# Replacements in an antibody Fv designed against a DUF4242 domain-containing protein

Target, a DUF4242 domain-containing protein from the Terrabacteria group: MARYLVIHTPIELEDTSVQVPARMAELARFAGAEDANPRWLKTWSPDLSDDRIFSLWDAERGAEIERVLLRFDFSTHMRMEALRVWEWGPEEVLASDTNVSVTSTE

Starting Fv, heavy (HC) and light (LC) variable domains: VH: QVQLVESGGGLVKPGGSLRLSCAASGFISSAGRMTWIRQAPGQGLEWVSYIWLLVGISYYADSVKGRFTISRDNAKNSLFLQMNSLRVEDTAVYYCARIKHGKGLDVWGQGTTVTVSS VL: DIQMTQSPSSLSASVGDRVTITCRASQSVDDKLNWYQQKPGKAPKLLIYAASNLESGVPSRFSGSGSGTDFTLTISSLQPEDFATYYCQQLVSPNPMTFGQGTRLEIK

Predicted starting complex, target first:
Amino acid sequence: MARYLVIHTPIELEDTSVQVPARMAELARFAGAEDANPRWLKTWSPDLSDDRIFSLWDAERGAEIERVLLRFDFSTHMRMEALRVWEWGPEEVLASDTNVSVTSTE
Amino acid sequence: QVQLVESGGGLVKPGGSLRLSCAASGFISSAGRMTWIRQAPGQGLEWVSYIWLLVGISYYADSVKGRFTISRDNAKNSLFLQMNSLRVEDTAVYYCARIKHGKGLDVWGQGTTVTVSS
Amino acid sequence: DIQMTQSPSSLSASVGDRVTITCRASQSVDDKLNWYQQKPGKAPKLLIYAASNLESGVPSRFSGSGSGTDFTLTISSLQPEDFATYYCQQLVSPNPMTFGQGTRLEIK
Repeated sequence: MARYLVIHTPIELEDTSVQVPARMAELARFAGAEDANPRWLKTWSPDLSDDRIFSLWDAERGAEIERVLLRFDFSTHMRMEALRVWEWGPEEVLASDTNVSVTSTE
Repeated sequence: QVQLVESGGGLVKPGGSLRLSCAASGFISSAGRMTWIRQAPGQGLEWVSYIWLLVGISYYADSVKGRFTISRDNAKNSLFLQMNSLRVEDTAVYYCARIKHGKGLDVWGQGTTVTVSS
Repeated sequence: DIQMTQSPSSLSASVGDRVTITCRASQSVDDKLNWYQQKPGKAPKLLIYAASNLESGVPSRFSGSGSGTDFTLTISSLQPEDFATYYCQQLVSPNPMTFGQGTRLEIK
């Protein structure tokens, strides 16, 4: 299992007829379960001026995320770029600081 | 090129219901975002409801929550606003509009008039 | 919520005048601010998007400026067809989406 940040960019089809809607509820049930593989964890949307979305996944490979998105008719609406990532933050930064003075209390 | 046409307005008594329709001609992205905006006589623009068509996420102004429902008819390329428990203060011209990436509300319909009166 | 406040609420001016309308956001919206023009009995029309970009077909006498919280719409030489109501709108939050109260521009 690896962690992926996926960038979704809308496909612009201004002259086309109505496309098949994405099966979002089915996608959420299938990929949102705690034991799903690949597993959809969260999605962020920017403000109204930006139609991209950013999703966070656990998967063995990015290609597996792509197959799930295709299965539920999402891929015809949005292009994806999957970035393998690892997370770090304040806890990891602070844990590397071995020079902290410790005042014992009784 | 892209046109939105609202319909379904009319005169209704307080407590009544109406369903507004917004029919699109030309380009409508199934990933698009749509909104209803109203304007009471002599007043400014008031946002009513929003839907993101791709995911079905919707939001409502506090003044209409629990009474109004925004929805989509996939078969007819149409957006609806179901208005229940109507009040006199819901009297307005109702516009639908699309939200275009990078621009905002670039296409508006002509509006449909709702009058709520005893 | 992001409140949008326009100033003035109404304005009388003569053809040829330079007109300035302001919009203030209660918190930063970066450059994510639009201006709309509405004539009586008509739907609003997009004039300016992303604070300063003119929509196609909008005359060059219209300009927008500002970022963050303070924005300005300017008409450099007022024409008879510019008498209308003008609205600003933020494009940061869809819940709630907010407009300014409007500025009615009338002939003097």

Numbering runs sequentially along each chain, and residues without an HC or LC label belong to the target. All structures and binding effects here are model predictions, which experiments might not bear out.

The site consisted mostly of loops. HC CDR3 and the LC gathered around the acidic target stretch D47 to D51, which includes the nonpolar L48. HC CDR2 covered target M24, I53, F74 and M78, while HC CDR1 reached L13, E14 and H77.

## Round 1: HC R33G

Engineered into the parent sequence, HC R33G loosened predicted binding. The CDR1 arginine had rested against target D51, and the variant could not be placed reliably. Losing a long, positive side chain beside an acidic loop was a plausible cause, as was glycine's flexibility.

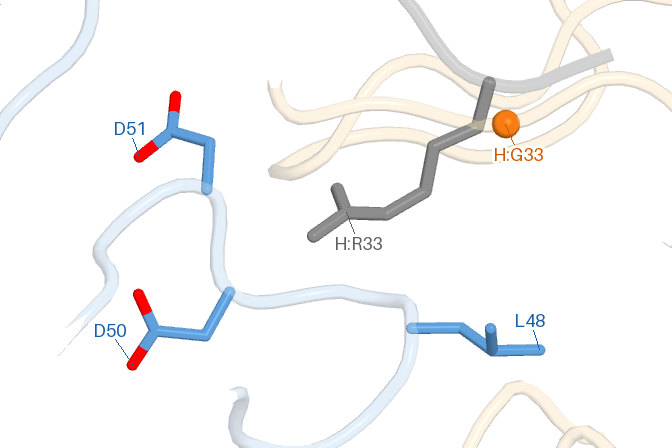
HC R33G near target L48, D50 and D51, with the old side chain gray, the new orange and target residues blue. These views use one predicted model apiece and draw its polar contacts as dashes; the text counts only contacts that most of the models share.

## Round 2: LC S93I + LC P94L

After LC S93I + LC P94L, the binder was predicted to bind more loosely. In CDR3, LC P94 had lain against target L48, which LC S93 only grazed. With no dependable binding geometry, the effects of added bulk and a freer backbone could not be separated.

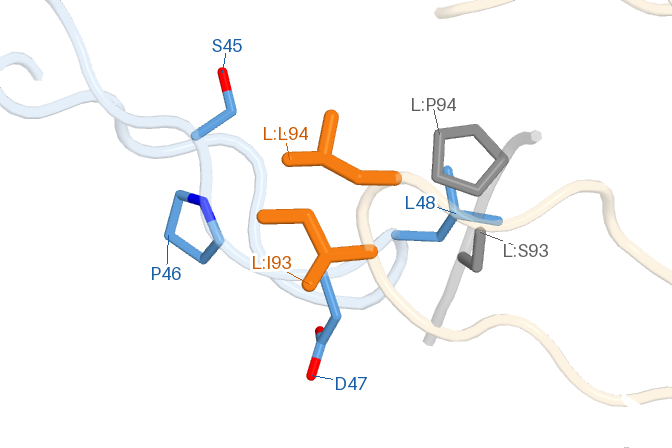
LC S93I + LC P94L laid onto the parent's pose, beside target S45 to L48.

## Round 3: HC F27W + HC L54F + LC V92T

Once HC F27W + HC L54F + LC V92T was made, the modelled interaction was undermined. HC F27 had touched target L13 and E14, HC L54 had met F74, H77 and M78, and LC V92 had adjoined D47. The larger rings may have crowded the interface, but the variant's position was too uncertain to tell.

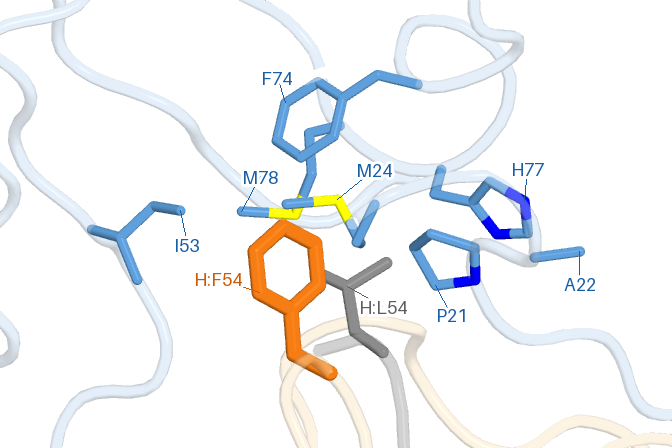
HC L54F among target F74, H77 and M78.

## Round 4: HC F27E + HC K100L

The predicted affinity of HC F27E + HC K100L, set against the parent sequence, came out about even, and the parent stayed. HC E27 gave up target L13 and E14 and only brushed T16. HC L100 lost the lysine's salt bridges to E12 and E14. The pose shifted, with HC R33 reaching L48 and HC L54 leaving F74. The lost contacts were apparently dispensable or offset by this shift.

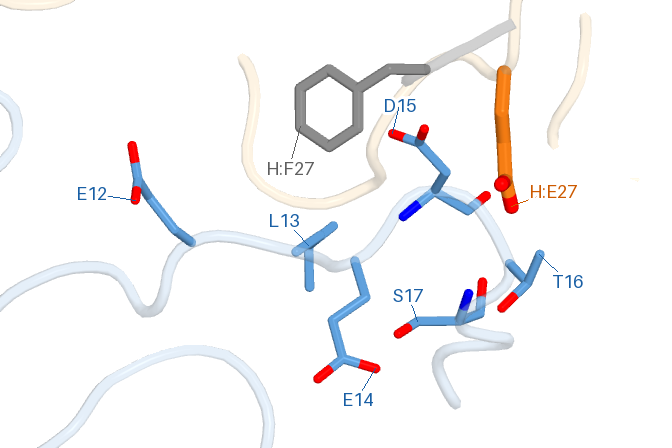
HC F27E beside target E12 to S17.

## Round 5: HC R33Y + HC L54F

HC R33Y + HC L54F, when placed in the parent sequence, shifted computed binding unfavorably. Aromatic rings replaced the arginine beside target D51 and the leucine against F74, H77 and M78. No trustworthy complex emerged, and either replacement could have been responsible.

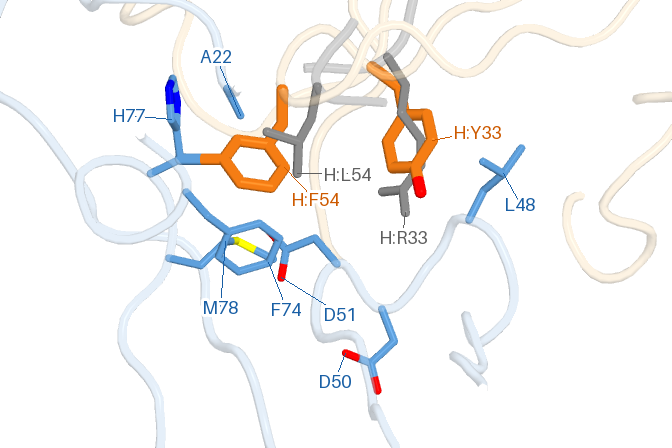
HC R33Y + HC L54F near target D51, F74, H77 and M78.

## Round 6: HC R33N + LC S93G

Introducing HC R33N + LC S93G weakened predicted binding. The binder's placement was unresolved. Asparagine lacks the reach and charge that arginine offered target D51, although glycine might also have loosened the LC loop near L48.

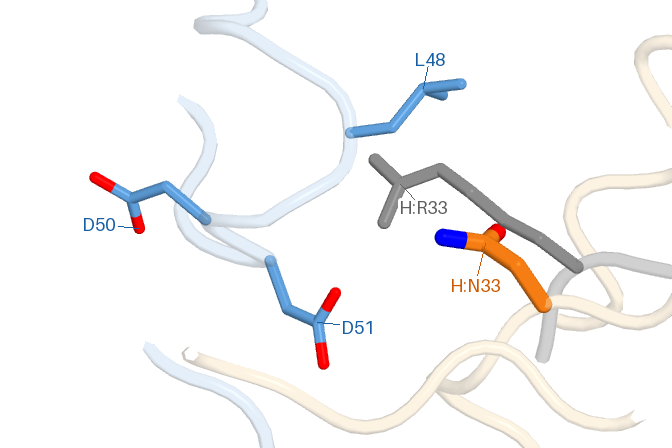
HC R33N near target L48, D50 and D51.

## Round 7: HC S30G + HC R33Y

After HC S30G + HC R33Y, the binder was expected to bind less tightly. The pair removed both the serine that hydrogen-bonded to target H77 and the arginine beside D51, and no convincing pose was found. Every variant lacking HC R33 had fallen behind, though only round 1 isolated that position.

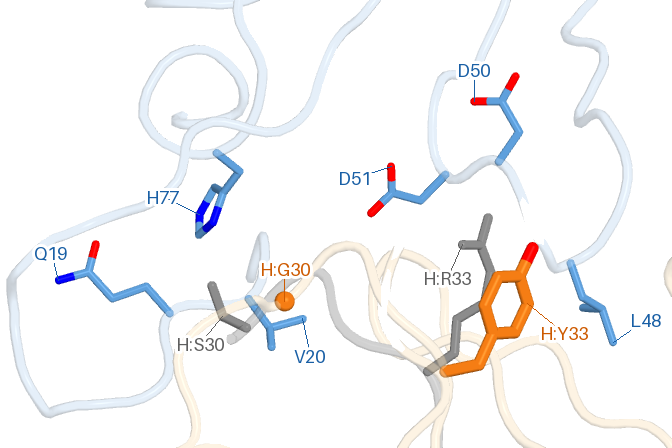
HC S30G + HC R33Y near target H77 and D51.

## Round 8: HC Y50M

Once HC Y50M was made, the modelled interaction was strengthened, and this variant became the parent sequence. Like the tyrosine, the CDR2 methionine lay against target L48. Elsewhere, HC A31 gained P10 and HC R33 lost its contact with D51. A slimmer, flexible side chain may have accommodated L48 better, though the contacts alone did not explain the gain.

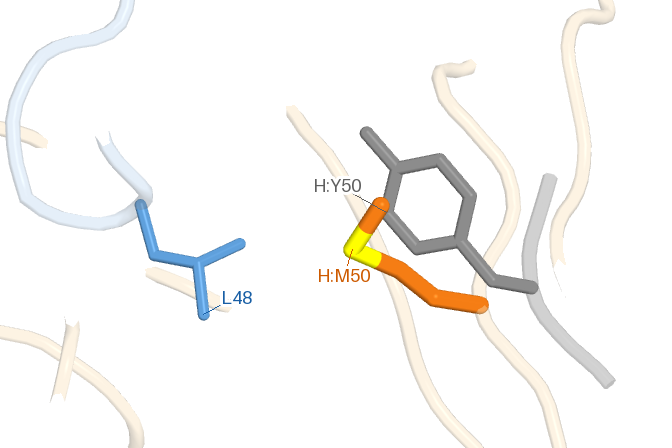
HC Y50M beside target L48.

## Round 9: HC L54Y + HC G102N

In predicted affinity, HC L54Y + HC G102N came out behind the parent sequence. HC Y54 kept target H77 and made a backbone hydrogen bond with A22, but lost F74 and M78. HC N102 preserved the backbone bond to S49, while HC S30 traded its bond to H77 for one to I11's backbone. Reduced nonpolar packing may have outweighed the new polar contacts.

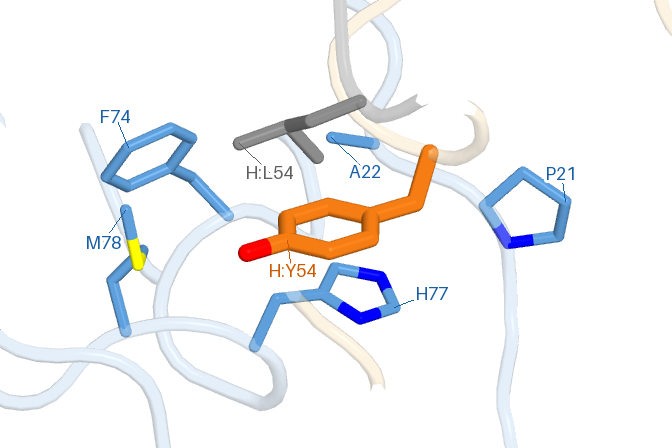
HC L54Y near target A22, F74, H77 and M78.

## Round 10: LC P94N + LC P96Y

Placed in the parent sequence, LC P94N + LC P96Y shifted computed binding favorably, and both were carried forward. Where proline had touched target L48, LC N94 hydrogen-bonded to the backbone of S45 and P46 and rested against D47. LC Y96 only skimmed L48, where its predecessor had no stable contact. An amide suits exposed backbone, as round 2's leucine could not, but removing both prolines may also have reshaped the loop.

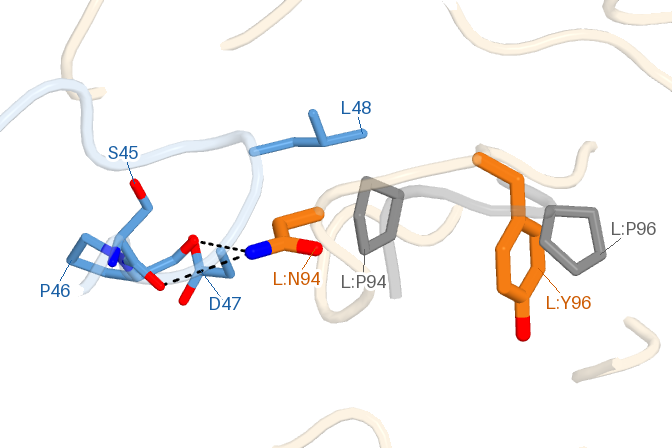
LC P94N + LC P96Y beside target S45 to L48.

## Round 11: HC S30T + HC V55F

Engineered into the parent sequence, HC S30T + HC V55F tightened predicted binding, and the pair was retained. HC T30 kept the hydrogen bond and packing with target H77 but lost a backbone bond to Q19. HC F55 extended beyond valine's partner M24 to I53 and F74, and LC N94 exchanged its bond to P46 for another to S45. Fuller coverage of the nonpolar patch was a likely, though unisolated, explanation.

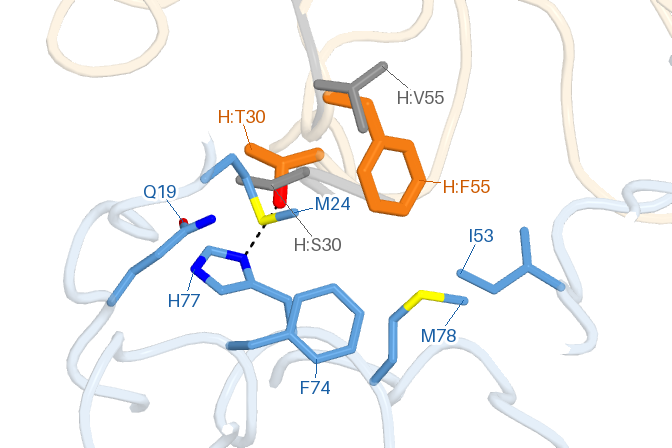
HC S30T + HC V55F near target H77, M24, I53 and F74.

## Round 12: HC T30S + HC M50Y + HC F55I

After HC T30S + HC M50Y + HC F55I, the binder was predicted to bind far more loosely. The restored HC S30 and HC Y50 still met target H77 and L48, respectively, but HC I55 reached only M24. LC S93 lost a backbone bond to L48, and LC N94 a bond to S45. Losing the ring and undoing round 8 may both have contributed.

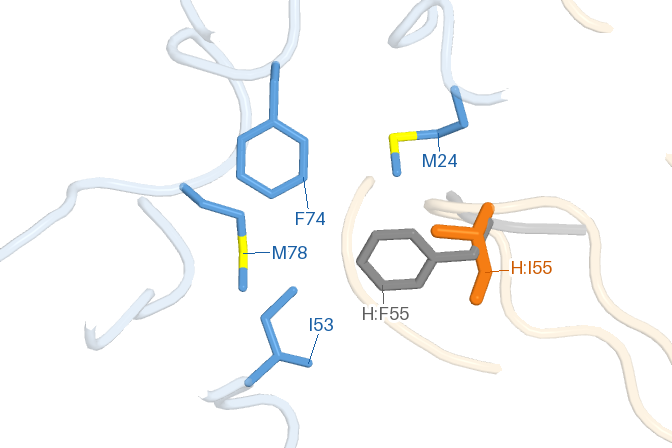
HC F55I near target M24, I53 and F74.

## Round 13: HC T30Q + HC G102T + LC V92A

Once HC T30Q + HC G102T + LC V92A was made, the modelled interaction grew stronger, giving a new parent sequence. HC Q30 gave up the hydrogen bond to target H77 but stayed against it, while packing against and hydrogen-bonding with Q19. HC T102 kept the backbone bond to S49, and LC A92 remained marginal to D47. HC F27, HC W52 and HC L54 gained D15, D51 and A22, respectively. Glutamine's longer polar reach may have helped, but the credit could not be divided.

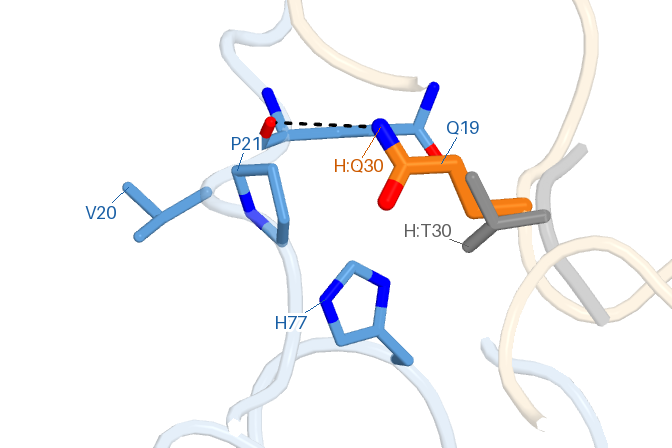
HC T30Q beside target Q19 and H77.

## Round 14: HC W52F + HC I99R

The predicted affinity of HC W52F + HC I99R came out far behind the parent sequence. HC W52 had spanned target S45, D51 and I53, whereas phenylalanine scarcely reached S45. HC R99, replacing a peripheral isoleucine in CDR3, gained a salt bridge to D51, a bond to L48's backbone and contact with S49. These apparently could not offset the smaller ring and lost contacts with Q19, P21 and A22, or the arginine itself disturbed the fit.

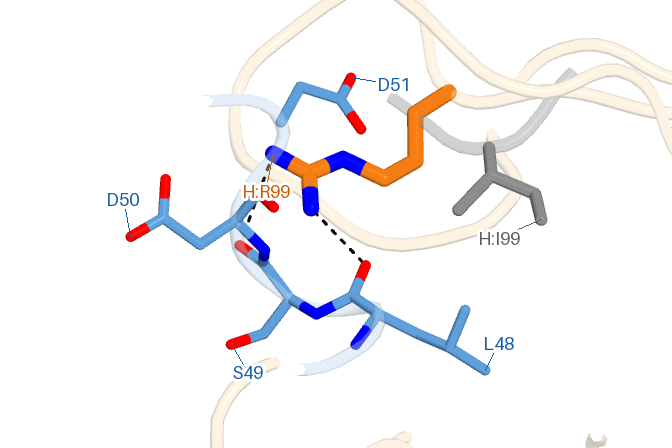
HC I99R beside target L48 to D51, with the parent laid onto the new pose.

## Round 15: HC Q30S + HC W52R + LC S93A

HC Q30S + HC W52R + LC S93A, placed in the parent sequence, shifted computed binding sharply for the worse. HC R52 bonded to target D51's backbone but lost tryptophan's packing. HC S30 hydrogen-bonded to Q19 and H77, yet HC F27 and HC I28 lost their hold on Q19. LC A93 kept its backbone bond to L48. As in round 14, removing the broad indole was a suspected cause.

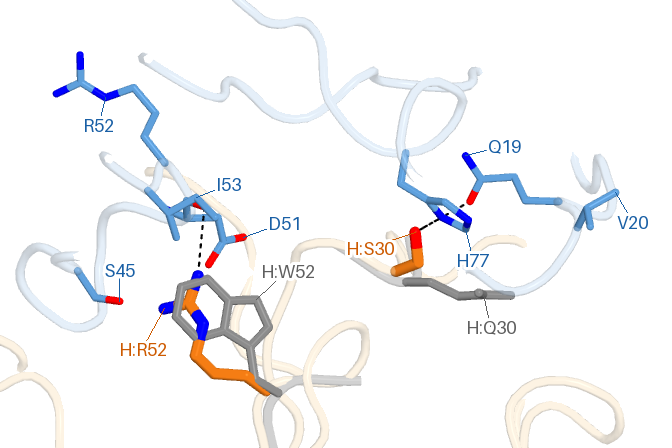
HC Q30S + HC W52R near target Q19, H77, S45, D51 and I53.

## The resulting design

The best design came from round 13, with a confidently modelled interface and far better predicted binding than the start. It carried HC S30Q + HC Y50M + HC V55F + HC G102T + LC V92A + LC P94N + LC P96Y.

Final Fv: VH: QVQLVESGGGLVKPGGSLRLSCAASGFISQAGRMTWIRQAPGQGLEWVSMIWLLFGISYYADSVKGRFTISRDNAKNSLFLQMNSLRVEDTAVYYCARIKHTKGLDVWGQGTTVTVSS VL: DIQMTQSPSSLSASVGDRVTITCRASQSVDDKLNWYQQKPGKAPKLLIYAASNLESGVPSRFSGSGSGTDFTLTISSLQPEDFATYYCQQLASNNYMTFGQGTRLEIK

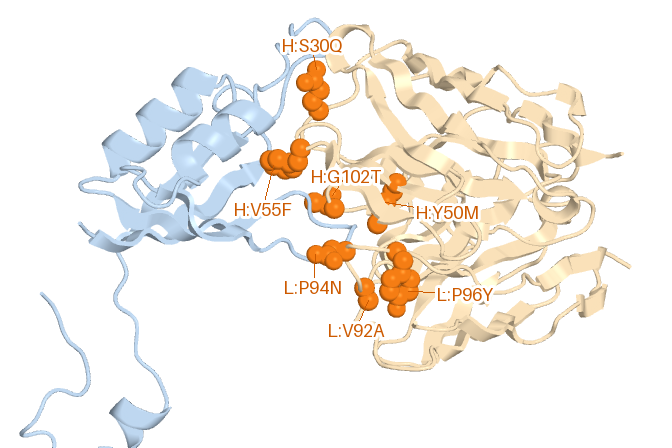
The final complex, with the target pale blue, the binder pale orange and side chains differing from the start as orange spheres.

## What this target wants

The predictions favored nonpolar coverage from HC CDR2: tryptophan at HC 52 over target S45, D51 and I53, leucine at HC 54 against F74 and M78, and phenylalanine at HC 55 across M24, I53 and F74. At target L48, methionine was preferred to tyrosine at HC 50, alongside LC L91 and LC M97.

Polar partners surrounded this packing. HC R33 and LC K32 formed salt bridges with target D51 and D47, LC N94 bonded to S45, and HC Q30 engaged Q19. Backbone bonds from HC 102, LC 91 and LC 93 held L48 and S49.

The predictions argued against replacing HC R33 or HC W52, placing rings at HC 54, or shrinking HC F55, although most of that evidence came from combined replacements. Extra arginines near D51 did not rescue variants that had lost the tryptophan.